Target: DUF1176 domain-containing protein, from Alphaproteobacteria.

Target sequence: MRSAAIAAVMLGILQGPALAEDAYLDDRSSPEALLQSLYNAINRKEYARAYDYFATPPAKDLEAYQKGYEDTQNVGVITGTPTAEGAAGSTYYQIPVAIRATATDGSERVFSGCYTLRLSNPQVQGSPYKPLHIEKASMKAAEGELTDVLPAQCGDGGEPAAADTVLAAAKALFKAVYANSCTLPAEDMEQPQSYAVPFNYSYDSEDTPKREARLFRFYCDRGAYNEMHVYLLANEEGGVSIVDFATPELDVQYEDGNSDGKVEDMRIIGYTAQDQLVNSDFDLDTLTITSHAKWRGVGDASSSGMWIFREGRFTLVKYEVDASYNGEIDPVTVLDYHTGP

Starting minibinder: MVKVKLIDDELEVDLEKLELIYEGENVELYYEEENNAVYFYDKNTGKVGVFDFKGNPNFPPKEVKKDIEEIKKTGELPPIFKRIIRKLKKFL

Predicted starting complex, target first:
Amino acid sequence: MRSAAIAAVMLGILQGPALAEDAYLDDRSSPEALLQSLYNAINRKEYARAYDYFATPPAKDLEAYQKGYEDTQNVGVITGTPTAEGAAGSTYYQIPVAIRATATDGSERVFSGCYTLRLSNPQVQGSPYKPLHIEKASMKAAEGELTDVLPAQCGDGGEPAAADTVLAAAKALFKAVYANSCTLPAEDMEQPQSYAVPFNYSYDSEDTPKREARLFRFYCDRGAYNEMHVYLLANEEGGVSIVDFATPELDVQYEDGNSDGKVEDMRIIGYTAQDQLVNSDFDLDTLTITSHAKWRGVGDASSSGMWIFREGRFTLVKYEVDASYNGEIDPVTVLDYHTGP
Amino acid sequence: MVKVKLIDDELEVDLEKLELIYEGENVELYYEEENNAVYFYDKNTGKVGVFDFKGNPNFPPKEVKKDIEEIKKTGELPPIFKRIIRKLKKFL
Repeated sequence: MRSAAIAAVMLGILQGPALAEDAYLDDRSSPEALLQSLYNAINRKEYARAYDYFATPPAKDLEAYQKGYEDTQNVGVITGTPTAEGAAGSTYYQIPVAIRATATDGSERVFSGCYTLRLSNPQVQGSPYKPLHIEKASMKAAEGELTDVLPAQCGDGGEPAAADTVLAAAKALFKAVYANSCTLPAEDMEQPQSYAVPFNYSYDSEDTPKREARLFRFYCDRGAYNEMHVYLLANEEGGVSIVDFATPELDVQYEDGNSDGKVEDMRIIGYTAQDQLVNSDFDLDTLTITSHAKWRGVGDASSSGMWIFREGRFTLVKYEVDASYNGEIDPVTVLDYHTGP
Repeated sequence: MVKVKLIDDELEVDLEKLELIYEGENVELYYEEENNAVYFYDKNTGKVGVFDFKGNPNFPPKEVKKDIEEIKKTGELPPIFKRIIRKLKKFL
């Protein structure tokens, strides 16, 4: 006579929550964990829990909040590094967030912005203790990959700093082309130097505002004493591209046909396009890239080049060579046009 | 550890950790694959020089690696390496 009650309990257990989805996560220990828990709740359709993470209701009521997600299948989330600030017995956190919402029809939308979180200081709280919660969110529609649209920082008012999409595009192009040919660790290659470079075209009038290019110097490779760099350039009119540098090809003649002898003659026999420069630097004041390739570690043989930024491109204007191997540093100018940007 | 003079600096390198690729009467050559560099130990003076073939317009990197493998296979120096050794001995 216990079979009917057992069957009812068994049917009740079998009719429990649908097989989900993400495992349950409710973690208020950090800003990152709280935001992960919020979207975990949304993805599990536990809208009451999601709603309760907010100190101020995020919608008119729970029913309205739930209705806002009725066409949402899943939300992926990433967070940036929070900043923290103390005020009036609380710690406020500002944290960058980017999300990808997949609708039930399979379409996707990206949002990014900032969340403001609050923890009342336990030392000034009475009973009961109040855990970390959401004060507000400021999220806007965005286009692109989550890592590209994630704000770099959130200001004191929860205002996102704009993502540098040109830098992100430069990093993506560099990785696509050089991942297998550059040998430095990825962390070194992910930290290019970046410049905002003012310029004009010769056809611009005096009334034309200065144009701006973006220049990026990437670390590519390192030997015992030479370091190789790749440059990427973004103009106003196009995307990011790889810079090629006109580079002299030399014919060096030594006495007796032997490099032990003195340099007898040295001439340019042509030019090649090179996408790597050695021991290079860009000077924003002169709009000049220089290079210094050491042929020997003590530096008594070398080549150096100078390229100026003019008409939206780099132009070779000077080249020096020391081919002596003679213990002295005495380069010879083989090319100098004496022109500037 | 040995010290290798550069124009404004010194390298410290442990030749025992590098691959010996050639041993001649007066010189030993050690290869550092990571930097594509050859270290030249002068047995008469104890001095060490270095050629870094990365970024050197006179030495295509792929051809240098081929030359290194040929040196190891044959025990003989190609003409370009004989020139390098003469340059180092003069002004180490």

All structures and binding effects described here came from computation, not measurement.

The first step, F91K, replaced a phenylalanine in the binder's second helix that lay against target R296 and G327. With F91K, the binder's predicted hold on the target loosened sharply. No reliable pose emerged, and the starting design remained the baseline. Lysine probably lacked the flat surface this patch suited, and it brought a positive charge near an arginine.

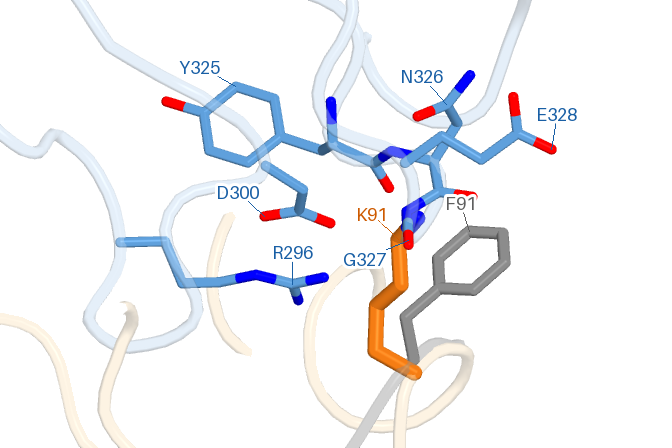
F91K laid onto the baseline pose, with the old side chain gray, the new one orange and target residues, including R296 and G327, blue. These views use one predicted model apiece and draw its polar contacts as dashes; some don't hold up in repeat predictions, and the text doesn't count them.

L11P changed a leucine in the binder's second strand that only grazed target A224. Predicted binding by this variant trailed far behind that of the baseline. Its position on the target was uncertain. With so little direct contact at stake, the likelier cause was damage to the strand, since proline lacks a backbone NH.

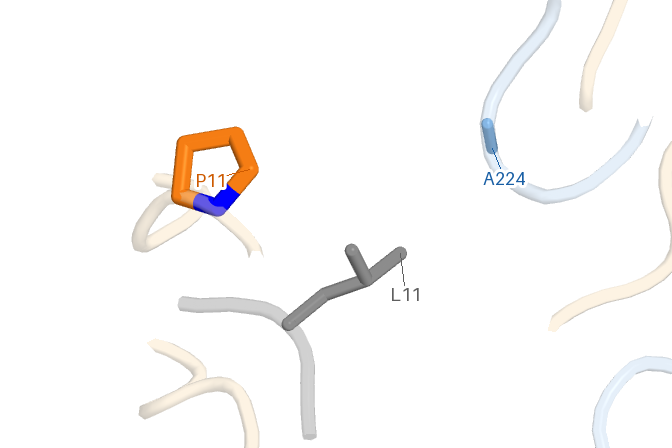
L11P on the baseline pose, beside target A224.

D52I removed a binder loop aspartate that rested on target G223, A224 and Y225 and hydrogen-bonded to the backbone from A224 to N226. Scored against the target, the variant showed a large loss in predicted affinity. It could not be placed with confidence, plausibly because an isoleucine side chain cannot accept hydrogen bonds from that backbone.

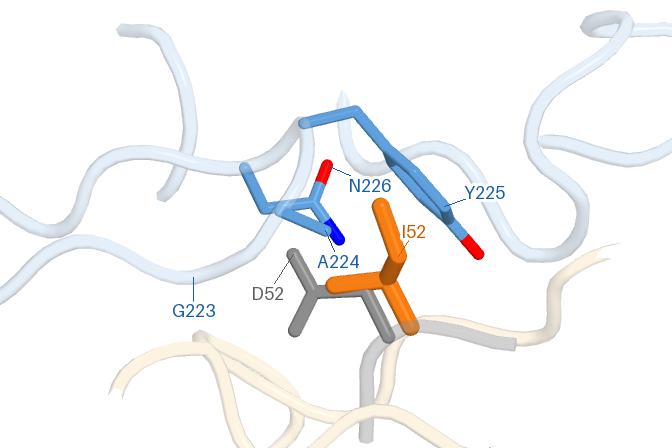
D52I on the baseline pose, with target G223 to N226.

The next step combined N56E, K87Q and L88Y. Binder loop residue N56 had hydrogen-bonded to the backbone of target W295. In the second helix, K87 had touched target Y325 and bonded through its backbone to target R296, which binder L88 only brushed. With these swaps, the modelled hold tightened, and the variant became the baseline.

E56 now lay on target W295 and hydrogen-bonded to Y325. Q87 kept the backbone bond and added a hydrogen bond to target S259, while Y88 leaned on target R296 and bonded to the backbone of G297. Elsewhere, binder I7 and V50 gained backbone bonds to the target, and binder K54 lost hydrogen bonds. The new polar contacts may have outweighed the losses, but no single swap could be credited.

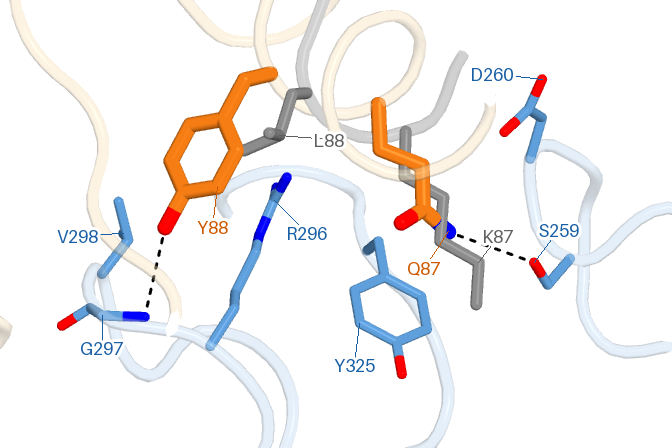
K87Q and L88Y among target S259, D260, R296, G297 and Y325.

L6T shortened a binder loop leucine that sat against target Y225 and G297. Computed binding by the L6T variant fell short of the baseline's. Threonine only skimmed those residues, and neighboring I7 lost its backbone bond to target V298. Leucine's longer nonpolar side chain seemed to help seat this loop.

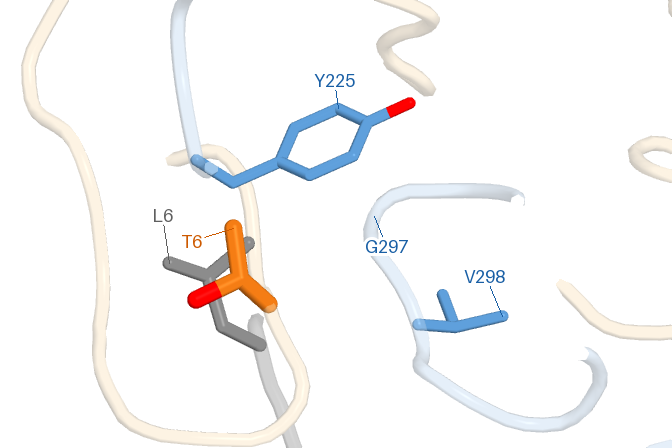
L6T near target Y225, G297 and V298.

D52E lengthened the binder aspartate that gripped the target backbone from A224 to N226 and, in this baseline, also bonded to the Y225 and N226 side chains. Against the target, the result was a loss in predicted affinity. Glutamate kept the backbone bonds but not the one to the Y225 side chain, and binder E56 lost its bond to target Y325. As the charge was the same, the extra length probably spoiled the fit.

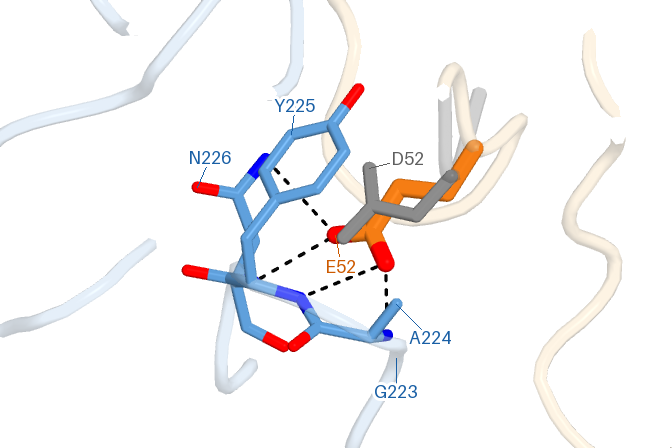
D52E beside target G223, A224, Y225 and N226.

D52Y put an aromatic ring in place of the same aspartate, against the target's G223 to N226 loop. With D52Y, the binder's hold was predicted to become far looser. No dependable complex was found. Tyrosine was likely too bulky and could not reproduce the carboxylate's hydrogen bonds.

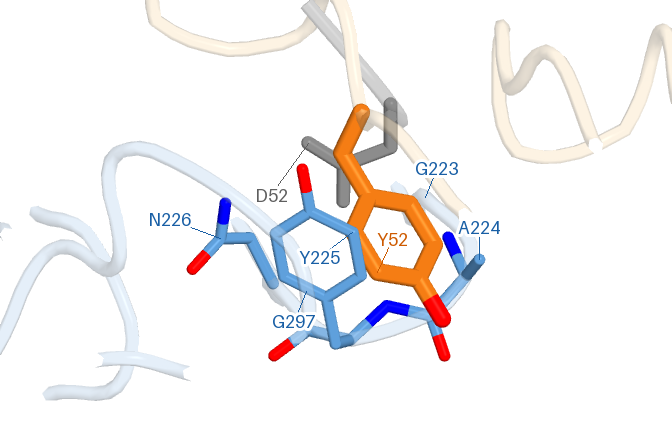
D52Y on the baseline pose, with target G223 to N226 and G297.

G55P replaced a binder loop glycine in faint contact with target N226 and A293 to W295. Modelled binding by the G55P variant trailed that of the baseline. Proline instead brushed target D221 and M228. Although some contacts appeared elsewhere, binder V50 lost its backbone bond to target G297, and binder F51 and D52 lost packing. The rigid ring may have reshaped the loop and shifted the binder.

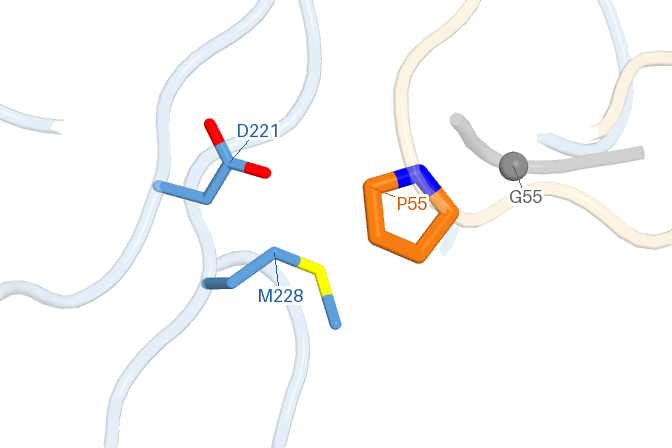
G55P near target D221 and M228, with the old binder laid onto the new pose.

N35H, D52G and K90V came together. Binder N35 had hydrogen-bonded to target R222 and touched G223 and A224, binder D52 had held the same target loop, and helix residue K90 had formed a salt bridge with target D260. The variant registered a large loss in computed affinity and had no trustworthy pose. Losing the aspartate could have been enough, so the effects of the other swaps stayed unknown.

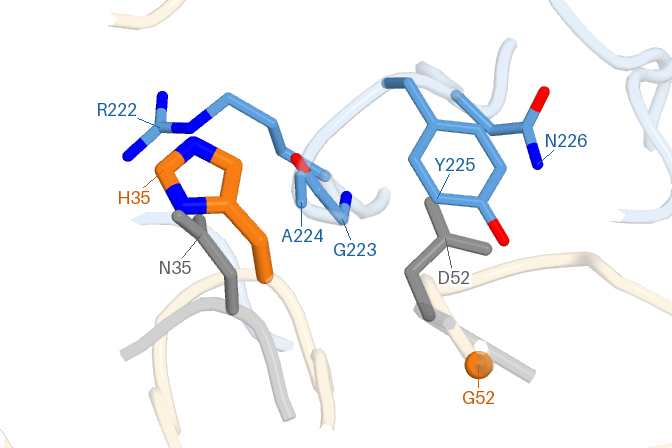
D52G and N35H on the baseline pose, with target R222 to N226.

Another step joined I7D, D52L and E56L, all in binder loops. I7 had touched target G299 and I329 and shared a backbone bond with V298. D52 had bonded to target A224 through N226, and E56 had met target W295 and Y325. With these swaps, the predicted hold slackened greatly, and the binder's placement was unresolved. Leucine could supply neither acid's hydrogen bonds, a likely cause, while I7D could not be judged separately.

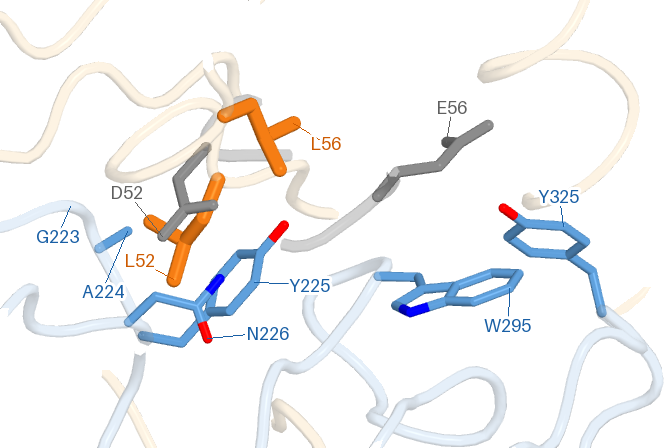
D52L and E56L on the baseline pose, with target G223 to N226, W295 and Y325.

L6M, D52F and E56K altered the binder leucine on target Y225 and G297, the aspartate on the target's G223 to N226 loop, and the glutamate on target W295 and Y325. Binding by this variant was expected to lag far behind the baseline's. Again no credible pose formed. That matched the earlier variants without an acid at position 52, though the other swaps may have contributed.

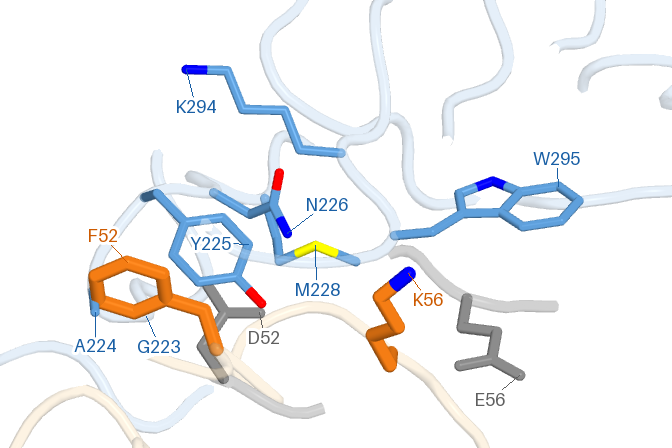
D52F and E56K on the baseline pose, with target residues including Y225, N226, K294 and W295.

I7E placed an acid where the binder's loop isoleucine had contacted target V298, G299 and I329. Scored against the target, it gave a gain in predicted affinity and was carried into the baseline. E7 hydrogen-bonded to target H292, still lay on G299 and I329, and made its backbone bond with G297 rather than V298. Glutamate's stem apparently preserved the packing while its tip reached a polar partner.

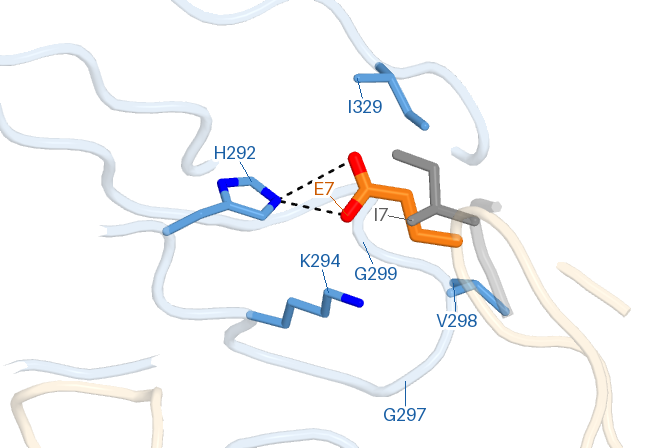
I7E among target H292, K294, G297 to G299 and I329.

K5Y changed a lysine in the binder's first strand that lightly touched target G297 and V298. With K5Y, the computed hold loosened markedly. Tyrosine made the same marginal contacts, so the interface offered no explanation for the drop.

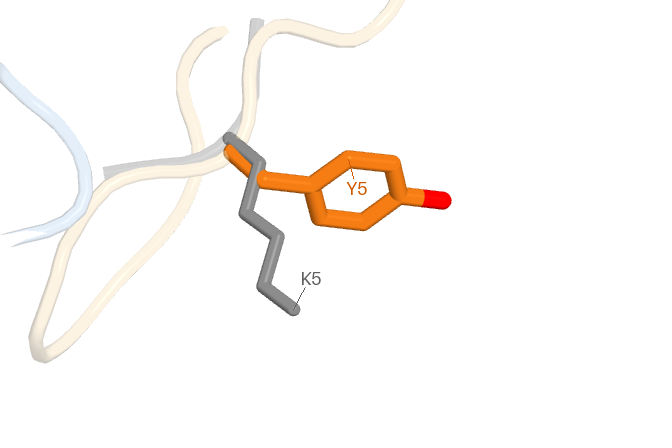
K5Y, with no target residue close enough to be drawn.

F51Q exchanged a phenylalanine in the binder's sixth strand that had rested on target R296. Predicted binding by the F51Q variant surpassed that of the baseline, and the swap was kept. Q51 hydrogen-bonded to target Y225 and the backbone of W295. Binder F91 settled against target Y325 and N326, and binder K5 against target V298, though binder V50 lost its backbone bond to target G297. The amide probably satisfied polar groups that a phenyl ring could not.

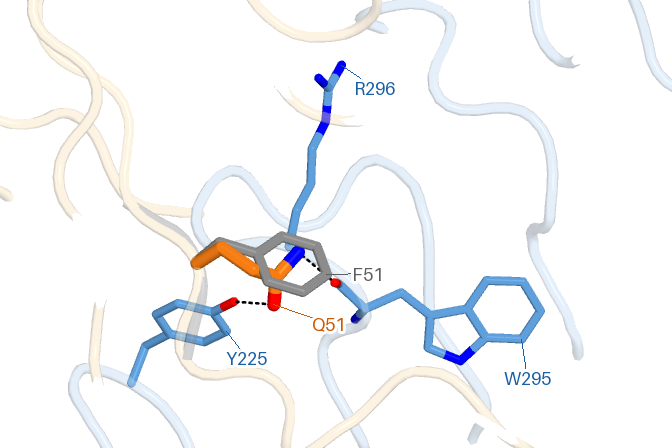
F51Q with target Y225, W295 and R296.

Q87W enlarged the binder helix glutamine that touched target Y325 and bonded through its backbone to R296. The variant showed a steep loss in modelled affinity. Tryptophan retained those contacts and added packing on target R296, so the contacts did not account for the result. The large ring may simply have been hard to accommodate.

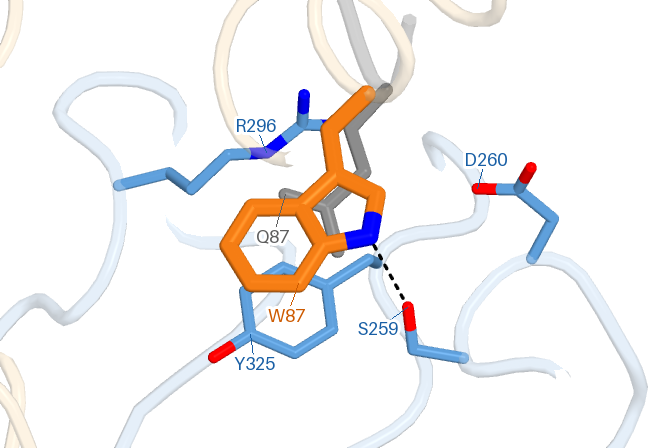
Q87W with target S259, D260, R296 and Y325.

E56D shortened the binder loop glutamate that lay on target W295 and hydrogen-bonded to Y325. With E56D, the binder's predicted hold weakened greatly. Aspartate still touched target W295 but lost the Y325 bond. Binder Q51 also lost its bond to target Y225, and binder K5 and F91 lost packing. The shorter acid probably could not reach Y325, with effects that spread across the interface.

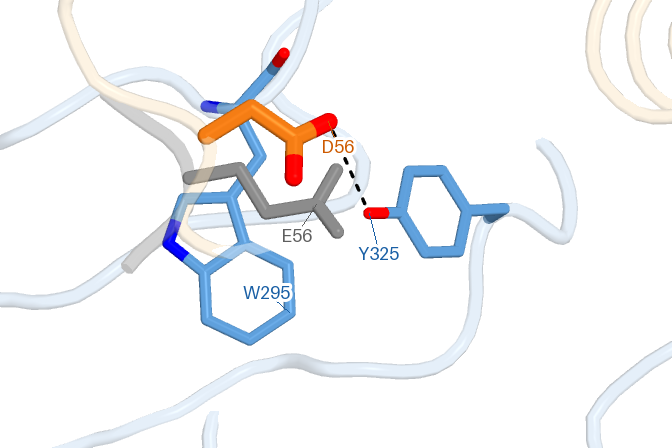
E56D beside target W295 and Y325.

The best design carried I7E, F51Q, N56E, K87Q and L88Y. It had a confidently modelled interface and was predicted to bind far better than the start.

Final sequence: MVKVKLEDDELEVDLEKLELIYEGENVELYYEEENNAVYFYDKNTGKVGVQDFKGEPNFPPKEVKKDIEEIKKTGELPPIFKRIIRQYKKFL

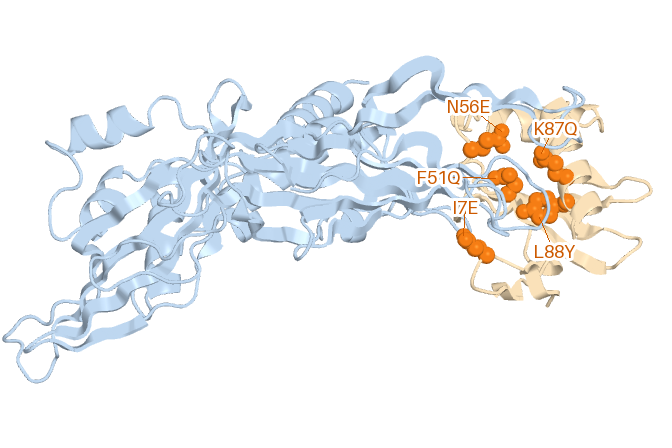
The whole final complex, with the target pale blue, the binder pale orange and side chains that differ from the start as orange spheres.

Overall, the predictions favored a binder anchored by aspartate at position 52, bonded to the target backbone from A224 to N226. Even glutamate fell short there. They also favored polar side chains with enough reach: glutamate at 56 for target Y325, glutamate at 7 for target H292, and glutamine at 51 for target Y225 and W295. Nonpolar packing was preferred from leucine at 6, on target Y225 and G297, and phenylalanine at 91, near target G327. Glutamine at 87 and tyrosine at 88 fitted around target R296, though their benefit was seen only together with E56.

The predictions argued against nonpolar or aromatic residues at binder position 52, a shorter acid at 56, threonine at 6, lysine at 91 and proline at 11 or 55. Tyrosine at 5 and tryptophan at 87 were also disfavored, even though neither appeared to cost a contact.